# Designing a nanobody against a DUF4314 protein

The target is a DUF4314 domain-containing protein from Streptomycetaceae.

Target sequence, possibly a single domain: MEPEFSVGDRIKVVLCTDEHDPIPAGATGTVTHWNPHPLVRQLGIAWDAPHAHRRLMLTLVGDGDRVARL

Starting nanobody, numbered sequentially along the chain: QVQLQESGGGLVQPGSSLRLSCAASGFDFDEYGMHWVRQAPGKGPEWVSSIMPYSFFINYATSVKGRFSISRDNPSKTLYLQMNSLRPEDSAVYYCARSKSRNQYEPVGDDYYRGQGTQVTVSS

Backbone model:
Amino acid sequence: MEPEFSVGDRIKVVLCTDEHDPIPAGATGTVTHWNPHPLVRQLGIAWDAPHAHRRLMLTLVGDGDRVARL
Amino acid sequence: QVQLQESGGGLVQPGSSLRLSCAASGFDFDEYGMHWVRQAPGKGPEWVSSIMPYSFFINYATSVKGRFSISRDNPSKTLYLQMNSLRPEDSAVYYCARSKSRNQYEPVGDDYYRGQGTQVTVSS
């Protein structure tokens, strides 16, 4: 079975639910880390400009963040 | 109201160990990445280590990797830093920090909460 995400995958933000400084929908990046545990589902991303300075993981659990593959 | 209280600092000899603790309250501790940041006199803040929820992602500054170990206990809302093989250059005030964003895995600029700090002094 192929993992849901792999390091090097390209993604686009569909929804970032961060309450403080969300990364906008449409922002893109490259997966650097994926934890598939059902209660975690954390996606580490090297963000493309203009968000390359961001150090934010996405959490894909429940009504959380959503991404699309590119 | 976010509250962070560091403890466990002290004056030790080079090569010694110390364990720092941080009691957290006023937020859902389980859902935030937590960090240690230190500041020596006359220097800017220096990131030391970060731990994400469930301890699934842990990262260290190059200067402490292999010597320091970050951990958390979610039931007691407590963050820890085990510091081994301490050196004089580790002398600083150590701050427990929570980024304002939930899933931030390294503090950015001054966009985080911190406590009053605990002093670590390693005498040469």

All structures and binding outcomes described here are computed predictions, not measurements.

## Design 1

Q: What happens when the nanobody's CDR2 loop takes M52Y and Y54V?

A: Predicted binding is much weaker than at the start. Binder Met52 originally rests against target Met57, while binder Tyr54 grazes target Leu39 and Val40. The variant has no reliable placement, so contacts cannot explain the loss.

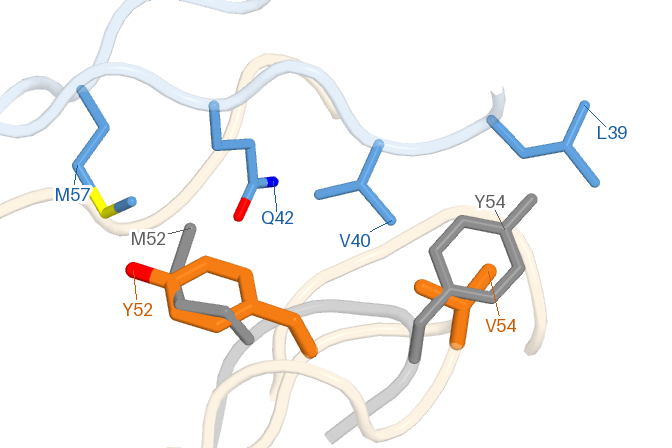
M52Y and Y54V beside target Leu39, Val40 and Met57, with old side chains gray, new ones orange and target residues blue. Only one of the repeated predictions is pictured each time, with dashes for its possible hydrogen bonds; the discussion ignores those that don't recur across predictions.

## Design 2

Q: How does the starting nanobody respond to P53R and F57W?

A: It is predicted to bind more tightly and becomes the running best. Arg53 lies against target Gln42, which proline scarcely reaches, and Trp57 offers target His33 and Met57 a larger ring. Either may fill the interface better, although binder Val108 loosens its contact with target Arg55.

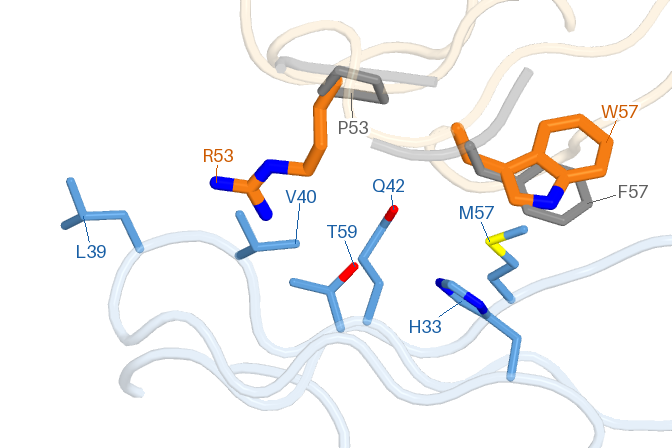
P53R and F57W with target His33, Gln42 and Met57.

## Design 3

Q: What do W57M and Y105L do to the running best?

A: Predicted binding is weaker, and neither is kept. The new methionine still meets target His33 and Met57. In CDR3, Leu105 keeps tyrosine's backbone hydrogen bond to target Arg55 but loses target Leu56, and binder Glu106 slips off target Arg55. Despite contacts gained elsewhere, aromatic rings may cover these surfaces better.

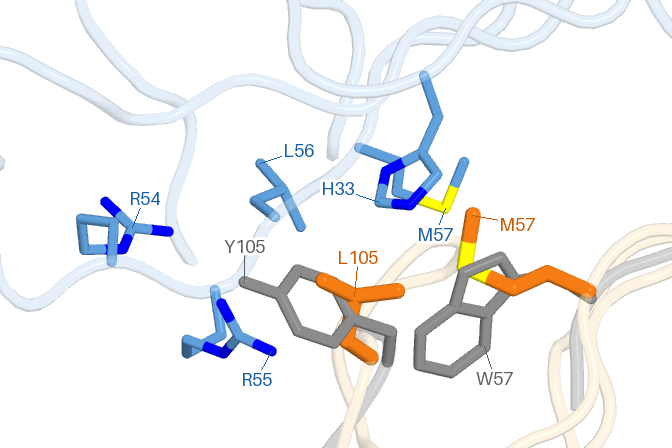
W57M and Y105L with target His33, Arg55, Leu56 and Met57.

## Design 4

Q: How do S101T, Y105H and D111I fare together?

A: They come out far behind in the prediction, with no dependable pose. In the running best, Ser101 and Asp111 hydrogen-bond to target Asp18 and His20, respectively, and Tyr105 covers target Arg55 through Met57. Isoleucine's side chain cannot hydrogen-bond and histidine is smaller than tyrosine, but the cause is unresolved.

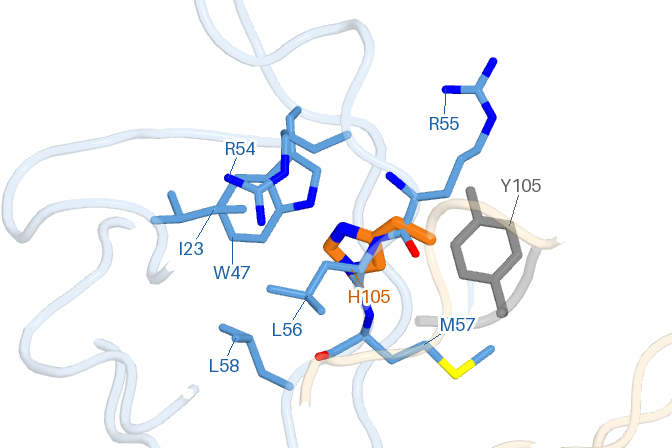
Y105H laid onto the earlier pose, near target Arg55, Leu56 and Met57.

## Design 5

Q: What follows from M52F, K100N and R102D?

A: The design is predicted to bind much more weakly, and its placement is uncertain. The original residues contact target Met57, His20 and Asp18, respectively. Removing two positive charges and adding a negative one may suit this acidic target loop poorly.

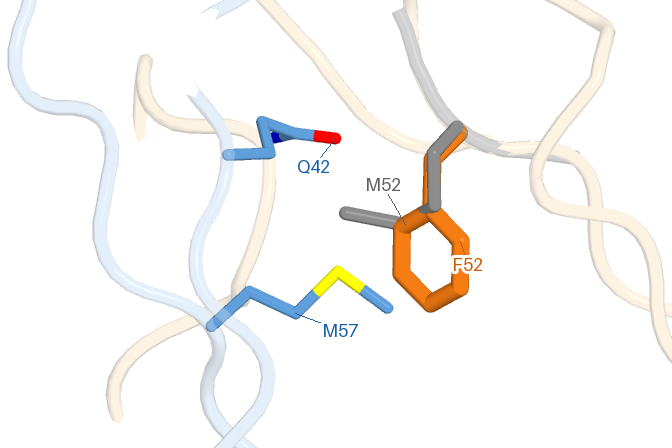
M52F laid onto the earlier pose, near target Gln42 and Met57.

## Design 6

Q: What is the effect of G33A, E106Q and V108T?

A: Predicted binding is much stronger, and all three join the running best. Their own contacts do not explain why: position 33 in CDR1 still has no steady partner, 106 still leans on target Arg55, and 108 only brushes it.

Elsewhere, binder Arg53 gains a salt bridge to target Asp63, and both it and binder Tyr54 settle against target Val40. Binder Asn103 loses a hydrogen bond to target Gln42. The benefit may come indirectly, through how the loops sit.

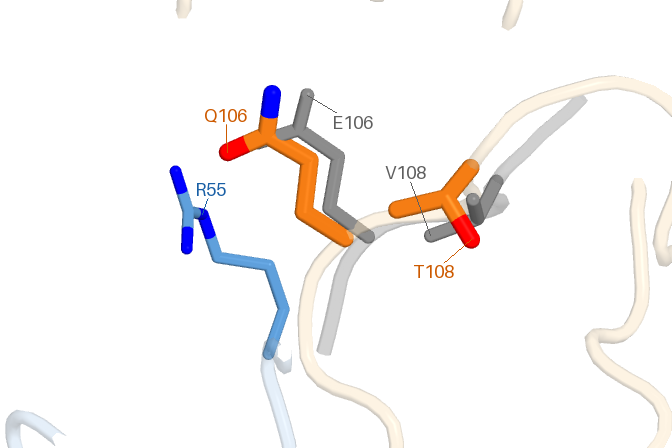
E106Q and V108T with target Arg55.

## Design 7

Q: What if W57F is paired with D110P?

A: The pair is predicted to destabilize the complex greatly and is dropped. Phe57 still touches target His33 and Met57, and position 110 has no steady contact before or after. Binder Phe56 loses target Leu39, while binder Asn103 regains its bond to target Gln42. The smaller ring or proline's backbone constraint could be responsible.

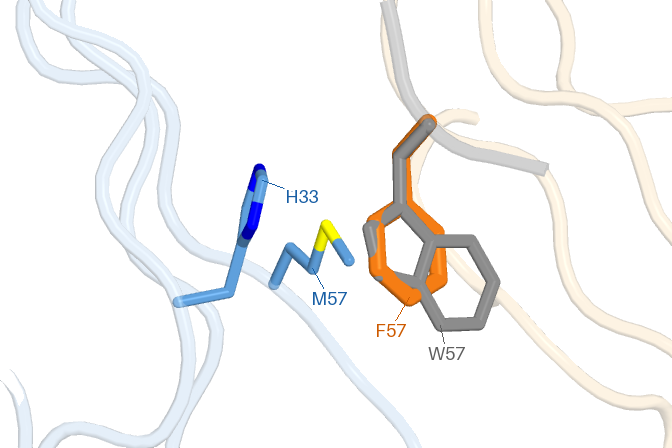
W57F with target His33 and Met57.

## Design 8

Q: Where do Y54F and F56L leave the design?

A: It scores below the running best. Phe54 keeps target Val40, but Leu56 trades target His37 and Leu39 for Asn35, and binder Arg53 loses target Val40. Leucine may cover this patch less well than a flat ring.

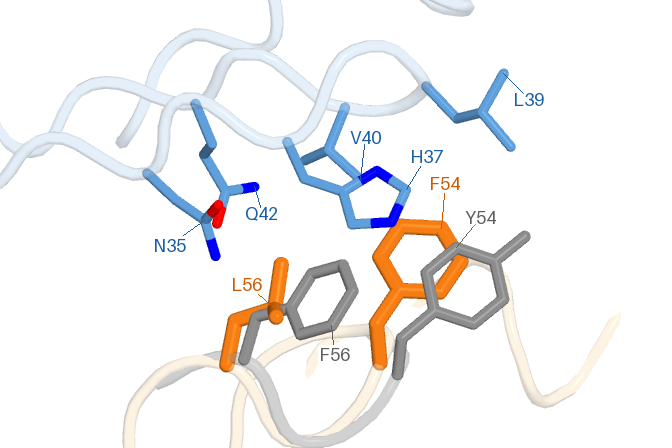
Y54F and F56L with target Asn35, His37, Leu39 and Val40.

## Design 9

Q: How do K100A and N103D affect the complex?

A: Predicted binding is far weaker, with no trustworthy pose. In the running best, Lys100 lies against target His20, and Asn103 hydrogen-bonds to target Thr59 and Asp63. Aspartate lacks asparagine's donor group and may repel target Asp63, while alanine has little of lysine's reach.

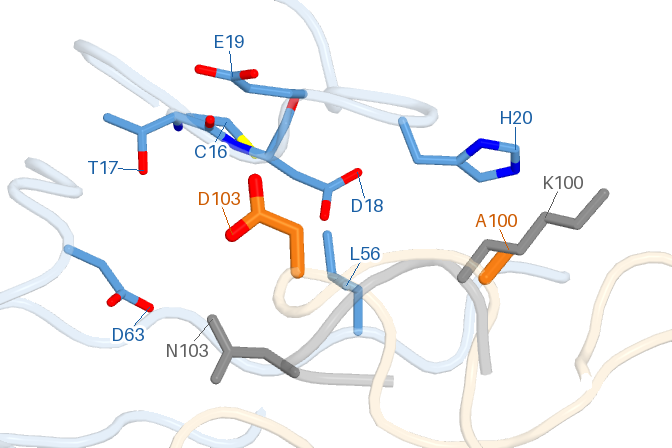
K100A and N103D laid onto the earlier pose, near target Asp18, His20 and Asp63.

## Design 10

Q: What about F56L with N103R?

A: This design falls far behind in the prediction and cannot be placed reliably. It gives up the Phe56 ring, which touches target His37, Leu39 and Val40, and the Asn103 amide. Arginine's charge complements target Asp63, but it may be too long for the site.

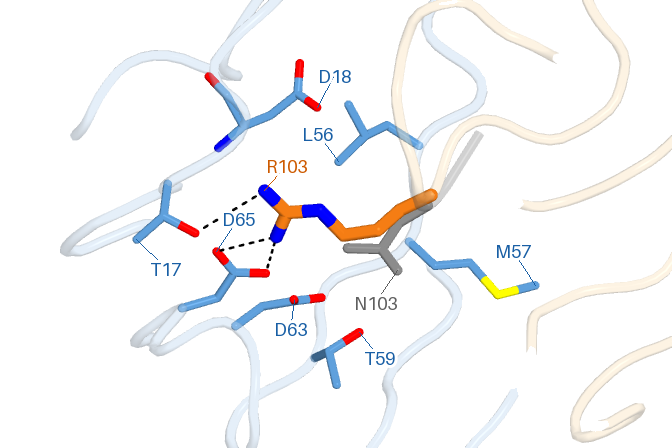
N103R with target Met57, Thr59 and Asp63.

## Design 11

Q: What comes of E31K and S55G?

A: The design comes out ahead in the prediction and becomes the running best. Binder Glu31 sits near the similarly charged target Asp63, so replacing it may relieve repulsion. Neither Lys31 nor position 55 makes a steady contact, but binder Arg102 gains hydrogen bonds to target Thr17 and Asp18. The two substitutions' effects cannot be separated.

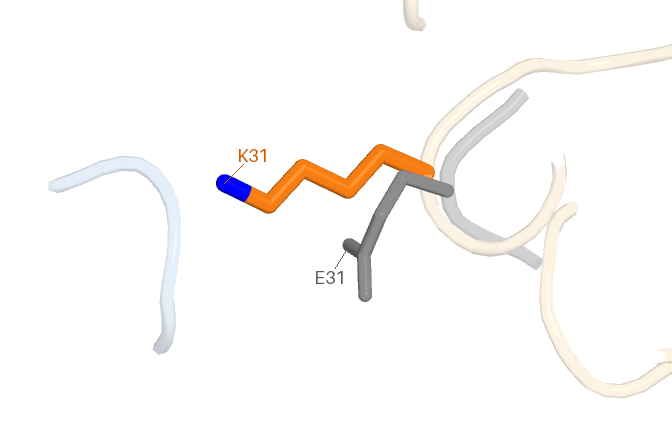
E31K, with no target residue close enough to draw.

## Design 12

Q: How does the running best take M52I, R53K and N103E?

A: It is predicted to bind far more weakly, with no clear pose. Beforehand, Met52 touches target Met57, and both Arg53 and Asn103 engage target Asp63. Glutamate may repel that aspartate, and lysine may not reproduce arginine's geometry.

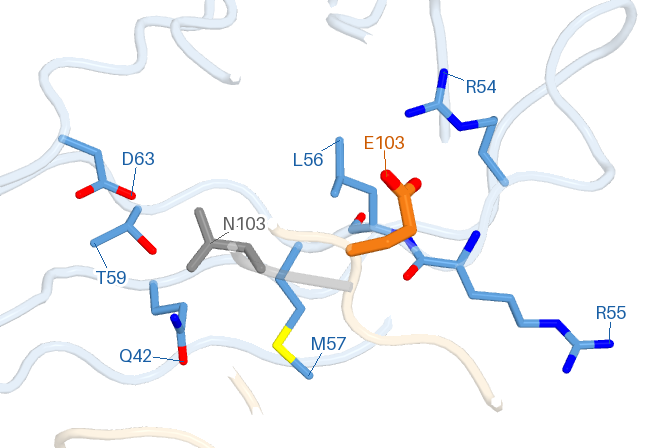
N103E laid onto the earlier pose, near target Met57, Thr59 and Asp63.

## Design 13

Q: What do K100I, Y105F and D111R change?

A: The design scores far below the running best. Ile100 and Phe105 keep their predecessors' contacts, while Arg111 exchanges a hydrogen bond to target His20 for a salt bridge with target Asp21. These contacts do not readily explain the drop, and a new salt bridge evidently guarantees nothing.

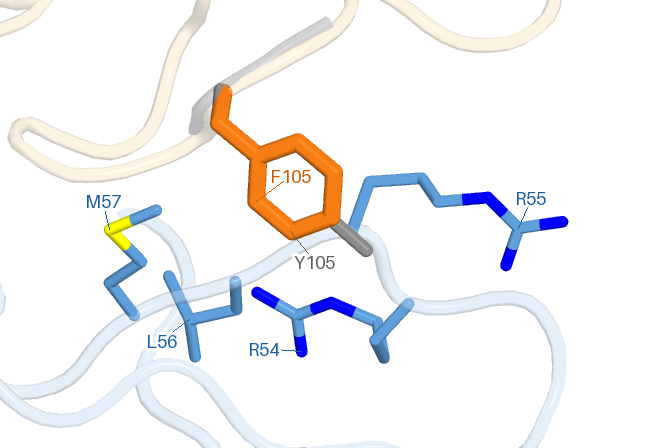
Y105F with target Arg55, Leu56 and Met57.

## Design 14

Q: What results from Y54F, F56N and R102M?

A: Predicted binding is much weaker. Phe54 loses target Leu39, and Asn56 swaps contact with target His37 and Val40 for a hydrogen bond to target Gln42. Met102 merely skims target Asp18, whereas arginine bonds to target Thr17, Asp18 and Asp63. Binder Arg53 and Asn103 also release target Asp63, suggesting that a shared polar network unravels.

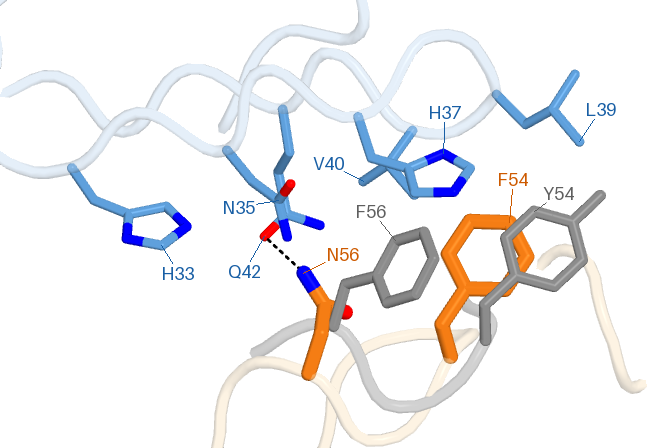
Y54F and F56N with target His37, Leu39, Val40 and Gln42.

## Design 15

Q: How do F56V and S101T compare with the running best?

A: They are predicted to destabilize the complex substantially. Val56 keeps target His37 and Val40 and adds target Asn35. Thr101 touches target Asp18 but lacks serine's hydrogen bond. That missing bond, the missing ring, or both may account for the result.

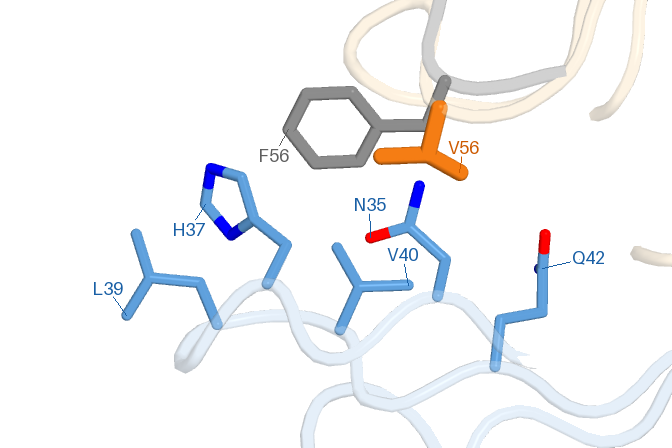
F56V with target Asn35, His37 and Val40.

## Design 16

Q: What happens with M52I and N103S?

A: The design scores well below the running best. Both positions still contact target Met57, and Ser103 keeps the hydrogen bond to target Thr59 but not to Asp63. Serine may be too short to bridge both, though branching at Ile52 could also matter.

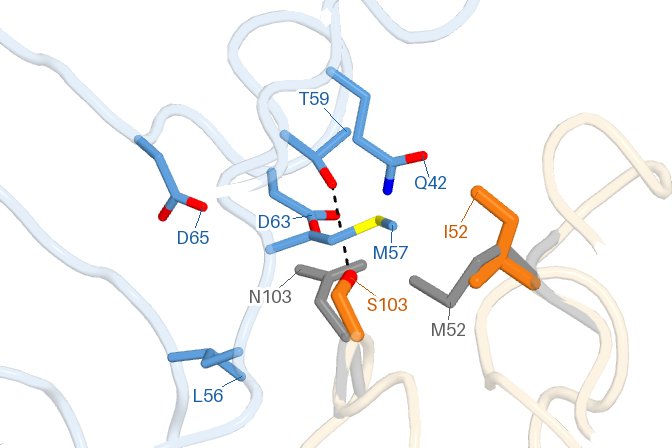
M52I and N103S with target Met57, Thr59 and Asp63.

## Design 17

Q: And if the substitutions are S101V and R102K?

A: Predicted binding is far weaker, and no convincing pose emerges. Valine lacks the hydroxyl that Ser101 offers target Asp18. Lysine keeps Arg102's charge but may be unable to engage target Thr17 and Asp63 together.

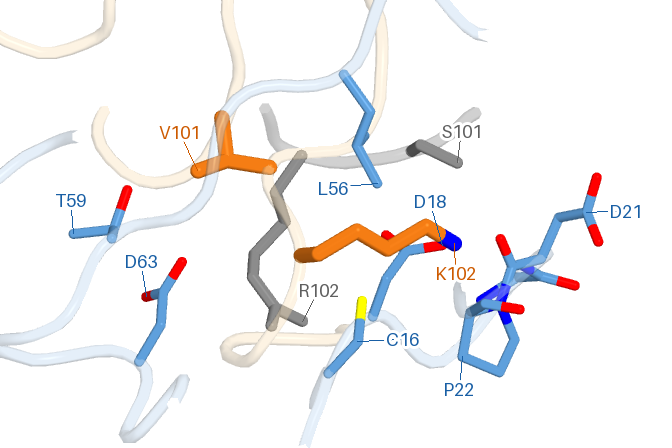
S101V and R102K laid onto the earlier pose, near target Asp18, His20 and Asp63.

## Design 18

Q: What do R53Y, F56Y and N103S do together?

A: They come out far behind in the prediction. Tyr53 hydrogen-bonds to target Thr59 and Tyr56 to target Gln42, but binder positions 53, 102 and 103 all lose their links to target Asp63. The new bonds apparently cannot compensate.

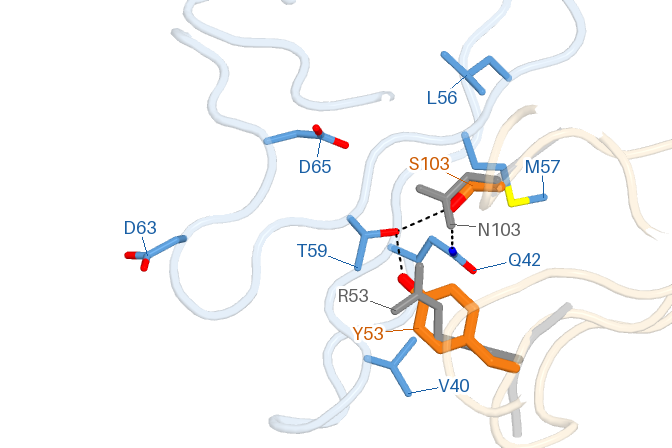
R53Y and N103S with target Val40, Thr59 and Asp63.

## What the predictions favor

The overall best is design 11, which carries E31K, G33A, P53R, S55G, F57W, E106Q and V108T. It is predicted to bind much more tightly than the start, with a confidently modelled interface.

Final sequence: QVQLQESGGGLVQPGSSLRLSCAASGFDFDKYAMHWVRQAPGKGPEWVSSIMRYGFWINYATSVKGRFSISRDNPSKTLYLQMNSLRPEDSAVYYCARSKSRNQYQPTGDDYYRGQGTQVTVSS

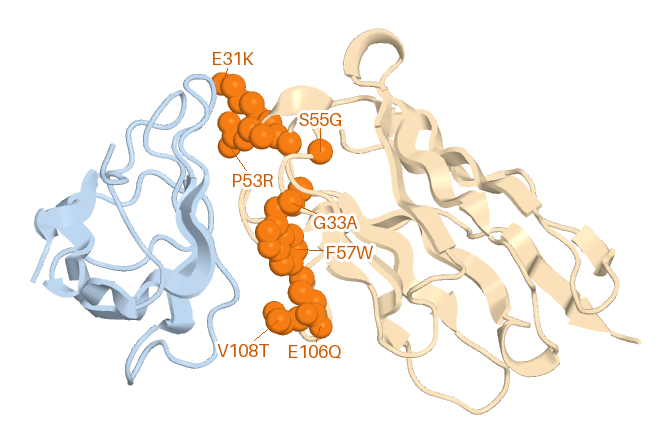
The final complex, with the target pale blue, the binder pale orange and side chains that differ from the start as orange spheres.

Because substitutions always come in groups here, preferences at single positions are inferences. The predictions favor hydrogen-bond donors and positive charges facing the target's acidic loops. Binder Arg53, Arg102 and Asn103 converge on target Asp63, and binder Ser101 bonds to target Asp18. Nearby, binder Lys100 and Asp111 hold target His20.

They also favor broad packing surfaces: binder Tyr54 and Phe56 around target Val40, binder Met52 and Trp57 against target Met57, and binder Gln104 and Tyr105 along target Arg55. Backbone hydrogen bonds from binder positions 103 and 105 fasten CDR3 to target Met57 and Arg55.

The predictions disfavor acidic side chains near target Asp63, smaller replacements for the binder's rings at 56, 57 and 105, and changes to binder Met52 or positions 100 through 103, even conservative ones. Room for improvement appears mainly at positions with little direct contact, provided the central polar network and its aromatic neighbors stay intact.